The target is the TrmE-type G domain of the tRNA modification GTPase MnmE from Nitratiruptor sp.

Target sequence: GFKVAIIGKPNTGKSSLLNALLDYERAIVSDIAGTTRDTIEESVRIGTHLVRFVDTAGIREAHDTIEKIGIERSIQAIEESDIVIAMFDASKPLDAEDKKILELIESYKDQKEFIVVANKVDKGKHLDLSDFDALYMSVKKEITPLTQKLQKLLD

Starting nanobody, numbered sequentially along the chain: QLQLVESGGGLVQAGGSMRLSCAASGSISKYMMGWHRQAPGKQRELVAAIFLRATSYDDSVKGRFTISRDNTKNTVYLQMNSLKVEDTAVYYCARYDNPDSDIPDYWGQGTQVTVSS

Modelled complex:
Amino acid sequence: GFKVAIIGKPNTGKSSLLNALLDYERAIVSDIAGTTRDTIEESVRIGTHLVRFVDTAGIREAHDTIEKIGIERSIQAIEESDIVIAMFDASKPLDAEDKKILELIESYKDQKEFIVVANKVDKGKHLDLSDFDALYMSVKKEITPLTQKLQKLLD
Amino acid sequence: QLQLVESGGGLVQAGGSMRLSCAASGSISKYMMGWHRQAPGKQRELVAAIFLRATSYDDSVKGRFTISRDNTKNTVYLQMNSLKVEDTAVYYCARYDNPDSDIPDYWGQGTQVTVSS
Repeated sequence: GFKVAIIGKPNTGKSSLLNALLDYERAIVSDIAGTTRDTIEESVRIGTHLVRFVDTAGIREAHDTIEKIGIERSIQAIEESDIVIAMFDASKPLDAEDKKILELIESYKDQKEFIVVANKVDKGKHLDLSDFDALYMSVKKEITPLTQKLQKLLD
Repeated sequence: QLQLVESGGGLVQAGGSMRLSCAASGSISKYMMGWHRQAPGKQRELVAAIFLRATSYDDSVKGRFTISRDNTKNTVYLQMNSLKVEDTAVYYCARYDNPDSDIPDYWGQGTQVTVSS
């Protein structure tokens, strides 16, 4: 199967996106010797492909008082993955944390496949990521553009 | 020391267009660049920013202003369309060197934009 990382600063909707993707079409995965529980529990089927999410615990923990990304954790997730979903909050202007994510995209663009998601478009569109072929969406309303792009990349 | 020099300001009628330029004495390619403005009696505010291939805009100018840059000329631009009297301000170019900060390290001297009704 393919490994997918979700990166981005806190409060961009990473946890919501993860949960929405896991609900899309949950794969039947057995707990076989040598397979980690996190990897087994965090899988979904996209078309004919099994997709596993890396560092799902980290994605679900990002809601506290800390407003900064974990750069080393993000790098680790990127290096473990085949596809990286980079999350941005379209309703806010560029800030220092966004710059860090953009630098990661630039650093790994020749090694990894990136899908850029500009989330929260229902709250405003301050951020223009069109040169990244960004998917502009509100994860709480729909994820179809993302699942379609994932399926095309995997096929 | 880096110098940023704005040009292109002046007087324009409401509804008109104007393009500002910011010439840098050094490279801008790896830095976030921004346009700020300061209207009379107001605080200086970020209007538009560009980093790599990403841009962002203040809500008051979204859809009317476009930031761009030419890295080979070390120049940043602000295309301003559908200008309003409220856009009257001194416009400043800024470069952000510190990747952990939203405070610019370098500022230009500014160029006045005056929008008449």

Every structure and outcome below reflects how a predictive model sees the interface, and none comes from an experiment.

The first step, Ser56Leu in CDR2, is expected to hurt relative to the starting design, which remains the reference. Serine lies against target Pro93, Leu94 and Leu127 and hydrogen bonds to the Leu94 backbone. Leucine still touches both leucines but loses Pro93 and has no hydroxyl for that bond. The neighbouring backbone bond between binder Tyr57 and target His126 also disappears, suggesting that the larger side chain disturbs the local fit.

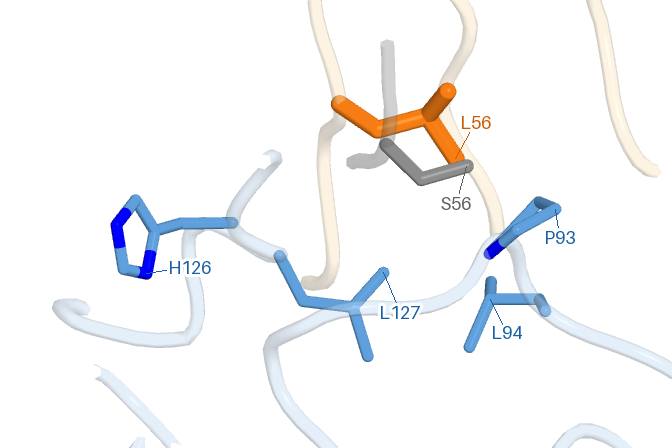
Ser56Leu with target Pro93, Leu94, His126 and Leu127, showing the old side chain in gray, the new one in orange and the target residues in blue. Here and below, any dashes link polar atoms that lie close in one sampled model; the text goes by what most predictions agree on, which may be fewer bonds.

Ala54Ile, also in CDR2, brings a large predicted loss. The alanine methyl rests against target Leu94 and Leu102, whereas the isoleucine variant cannot be placed reliably. Although the surroundings are hydrophobic, they probably leave too little room for a branched side chain.

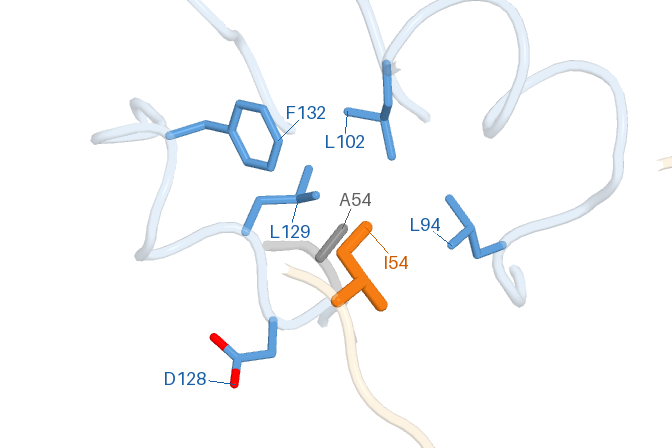
Ala54Ile among target Leu94, Leu102, Asp128, Leu129 and Phe132.

In CDR3, Pro99Thr leaves the prediction essentially unchanged and is not kept. Proline only grazes target Ala96, Lys99 and Lys100, and threonine does the same while also brushing Glu103. A hydrogen bond from the binder Ser101 backbone to target Lys99 is lost with no evident net cost.

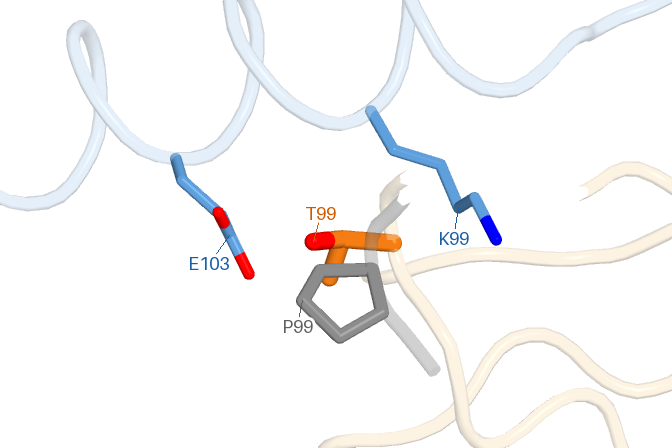
Pro99Thr beside target Lys99 and Glu103.

Ala54Tyr is expected to hurt greatly. Alanine's packing against target Leu94 and Leu102 again gives way to a complex too uncertain to interpret. With both an aliphatic and an aromatic replacement faring badly, size is the likeliest constraint at this CDR2 position.

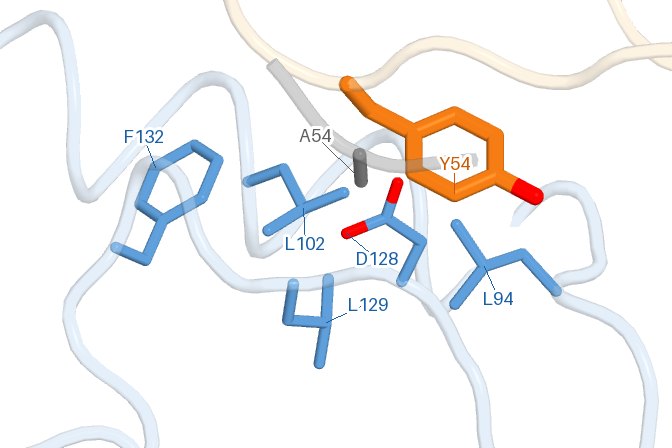
Ala54Tyr with target Leu94, Leu102, Asp128, Leu129 and Phe132.

The CDR3 substitution Asp100Trp is a predicted loss. Aspartate forms a salt bridge with target Lys100, which a neutral indole cannot reproduce. The variant has no dependable modelled arrangement, so the effects of lost charge and added bulk cannot be separated.

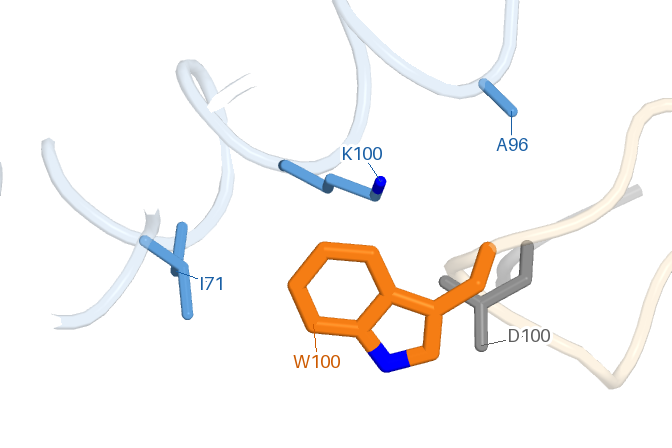
Asp100Trp with target Ile71, Ala96 and Lys100.

Arg53Val in CDR2 is expected to hurt. Arginine forms a salt bridge with target Glu106, hydrogen bonds to the Asp131 backbone and lies against Asp131 and Phe132. Valine preserves that packing but neither polar interaction, which suggests that arginine's reach and charged tip contribute. Binder Ala54 also loses contact with target Leu102.

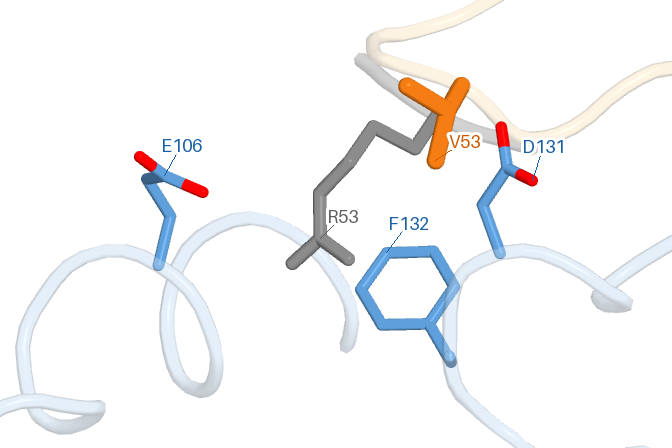
Arg53Val near target Glu106, Asp131 and Phe132.

In CDR1, Met32Gln gives a predicted loss. Methionine rests against target Lys99, whose long hydrocarbon stem can suit a nonpolar partner. Glutamine is similar in length but polar, and may fit this setting less well, although the variant's placement is too uncertain to show how.

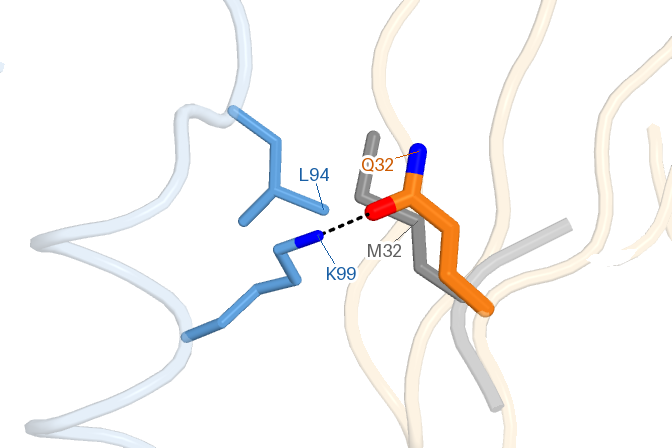
Met32Gln beside target Leu94 and Lys99.

With Asp100Tyr, the predicted loss is large. Tyrosine cannot keep aspartate's salt bridge to target Lys100, and no trustworthy complex emerges. Both aromatic substitutions point to a preference for a small acidic residue at this CDR3 position, without showing which property matters more.

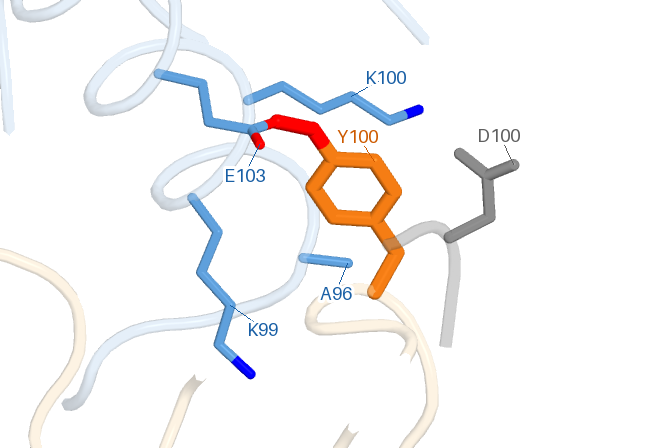
Asp100Tyr with target Ala96, Lys99, Lys100 and Glu103.

Ala49Asp, in CDR2, is expected to hurt severely. Alanine makes only a glancing contact with target Leu94, and the aspartate variant finds no reliable position on the target. A carboxylate beside leucine may be costly to bury, or it may disturb the nanobody itself, but the contacts do not settle this.

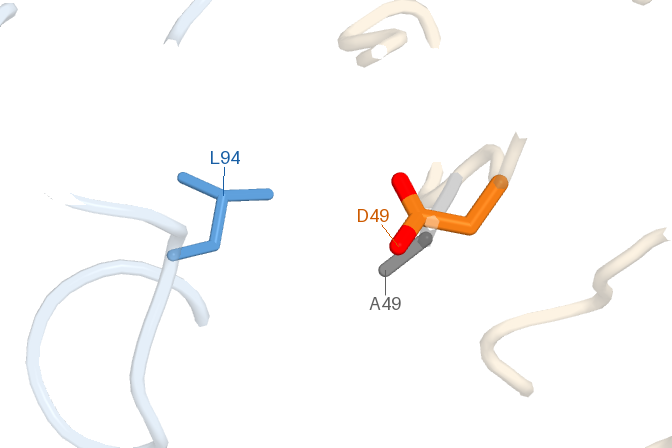
Ala49Asp next to target Leu94.

Thr55Lys in CDR2 yields a large predicted gain, and this variant becomes the reference. Threonine and lysine make the same backbone-to-backbone hydrogen bond with target Asp128. Elsewhere, binder Leu52 gains contact with target Glu103 while binder Ser56 loses target Leu127, shifts that hardly explain so large an effect. One plausible reason is that a positive charge complements the acidic target stretch containing Asp128 and Asp131, even without a direct salt bridge.

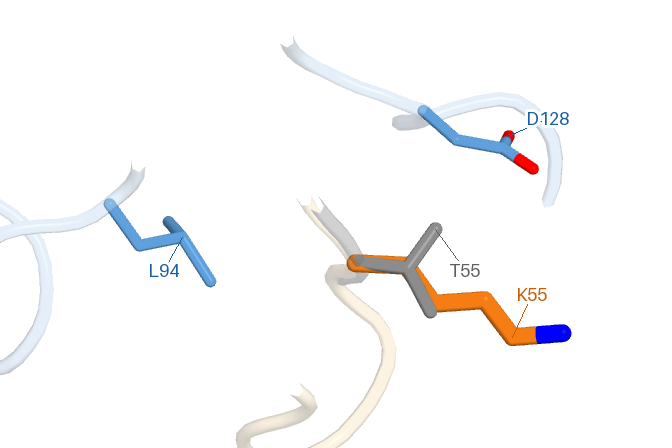
Thr55Lys with target Leu94 and Asp128.

Made on this new reference, Met32Glu is a large predicted loss. Methionine's packing against target Lys99 becomes a salt bridge, and binder Lys55 gains another with target Asp131. However, binder Ala54 loses target Leu94, and binder Ser56 loses both its contact with target Pro93 and its bond to the Leu94 backbone. The new charge pairs apparently cannot offset a poorer fit around Leu94, in keeping with the earlier result for polar glutamine.

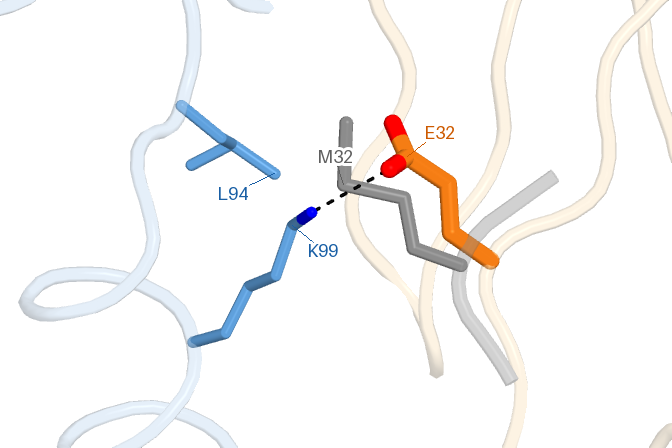
Met32Glu beside target Leu94 and Lys99.

Pro99Asp is expected to help slightly and joins Lys55 in the reference. Where proline only skimmed the target helix, this CDR3 aspartate lies against target Lys99 and forms a salt bridge with it. It also sits near target Glu103, while binder Asp100 comes close to target Glu97, so repulsion between like charges may limit the benefit.

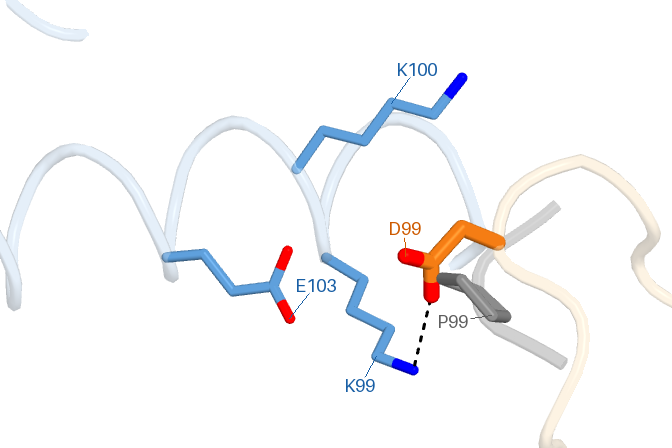
Pro99Asp with target Lys99, Lys100 and Glu103.

Further along CDR3, Asp102Asn is predicted to be neutral and is not carried forward. Both residues hydrogen bond to the backbone of target Ala96. Asparagine removes the charge conflict with target Asp95 but also the packing against it, and the salt bridge between binder Asp99 and target Lys99 disappears. These changes may roughly cancel.

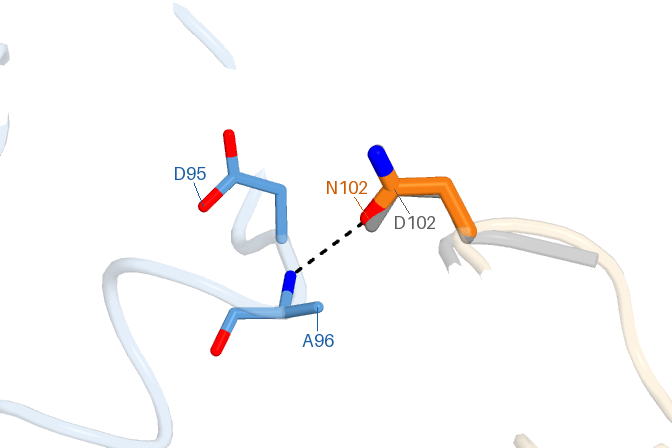
Asp102Asn near target Asp95 and Ala96.

Lys55Thr, which restores the starting residue, produces a large predicted loss, so lysine stays. The backbone bond to target Asp128 again persists. Binder Arg53 loses its bond to the target Asp131 backbone, binder Ala54 its contact with target Leu94, and binder Asp99 its salt bridge with target Lys99. The preference for lysine thus holds with either proline or aspartate at binder position 99, though its direct contacts still do not explain why.

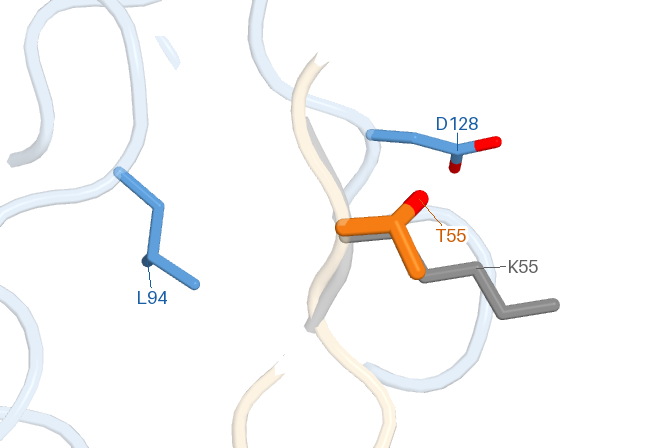
Lys55Thr with target Leu94 and Asp128.

Asp58Gln, at the end of CDR2, makes no appreciable predicted difference, and the reference stands. Either side chain only brushes target His126. Binder Asp59 loses a hydrogen bond to that histidine, while the binder Asp99 backbone gains one to target Lys100. Position 58 appears peripheral enough to tolerate losing its charge.

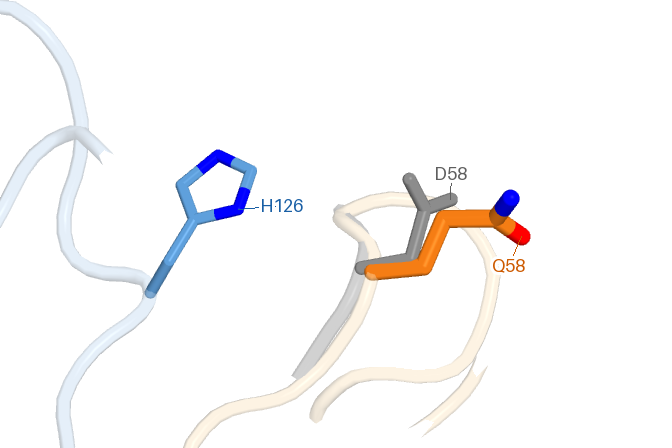
Asp58Gln next to target His126.

Ser56Trp is expected to hurt substantially. Tryptophan spreads over target Pro93, His126 and Leu127, but gives up serine's packing against Leu94 and its hydrogen bond to that residue's backbone. The salt bridge from binder Asp99 to target Lys99 is also lost. As with leucine, a larger hydrophobic surface seems a poor exchange for a small, well-placed hydroxyl in CDR2.

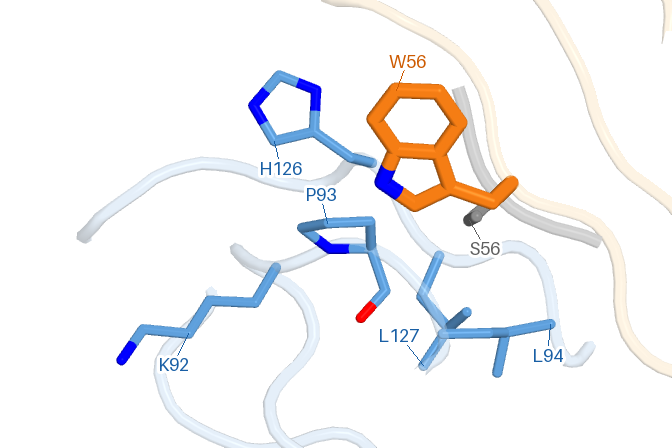
Ser56Trp among target Lys92, Pro93, Leu94, His126 and Leu127.

Met32Ile in CDR1 gives a predicted gain and is kept. In the reference at this step, methionine touches target Leu94 and Asp95, and isoleucine holds both while adding Lys99. The binder Lys30 backbone also gains a hydrogen bond to target Lys99, although binder Ala54 loses target Leu94 and binder Asp59 loses its bond to target His126. Set beside glutamine and glutamate, this suggests that the site prefers a nonpolar residue, with the branched isoleucine fitting better than flexible methionine.

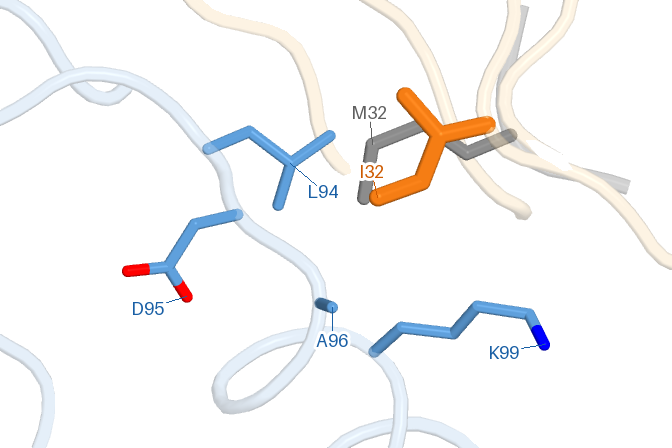
Met32Ile with target Leu94, Asp95, Ala96 and Lys99.

The best design overall is Met32Ile+Thr55Lys+Pro99Asp, a large predicted gain over the start with a confidently modelled interface.

Final sequence: QLQLVESGGGLVQAGGSMRLSCAASGSISKYIMGWHRQAPGKQRELVAAIFLRAKSYDDSVKGRFTISRDNTKNTVYLQMNSLKVEDTAVYYCARYDNDDSDIPDYWGQGTQVTVSS

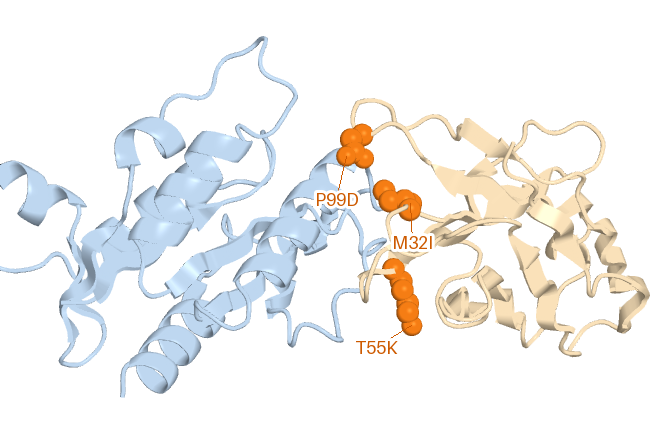
The whole final complex, with the target in pale blue, the binder in pale orange and the side chains of Met32Ile+Thr55Lys+Pro99Asp as orange spheres.

The predictions favor a binder whose CDR2 carries much of the interface. Binder positions 55 and 57 pair through their backbones with target Asp128 and His126, while binder Phe51 and Leu52 cover the target helix around Leu102. Lysine at 55 gives the largest predicted gain, possibly through its charge. Arginine is preferred to valine at 53, although the final model retains only its packing against target Asp131 and Phe132. Around target Leu94 and Leu102, small binder residues are favored: alanine at 49 and 54, and serine at 56 for its hydrogen bond to the target backbone.

Outside CDR2, the predictions favor nonpolar isoleucine at binder position 32 and aspartates at 99 and 100 to meet target Lys99 and Lys100, with only a slight benefit at 99. Binder positions 58 and 102 tolerate an amide in place of an acid. The substitutions to avoid, on these predictions, are bulky residues at 54 or 56, large aromatics at 100, aspartate at 49 and polar residues at 32, even where one offers a new salt bridge.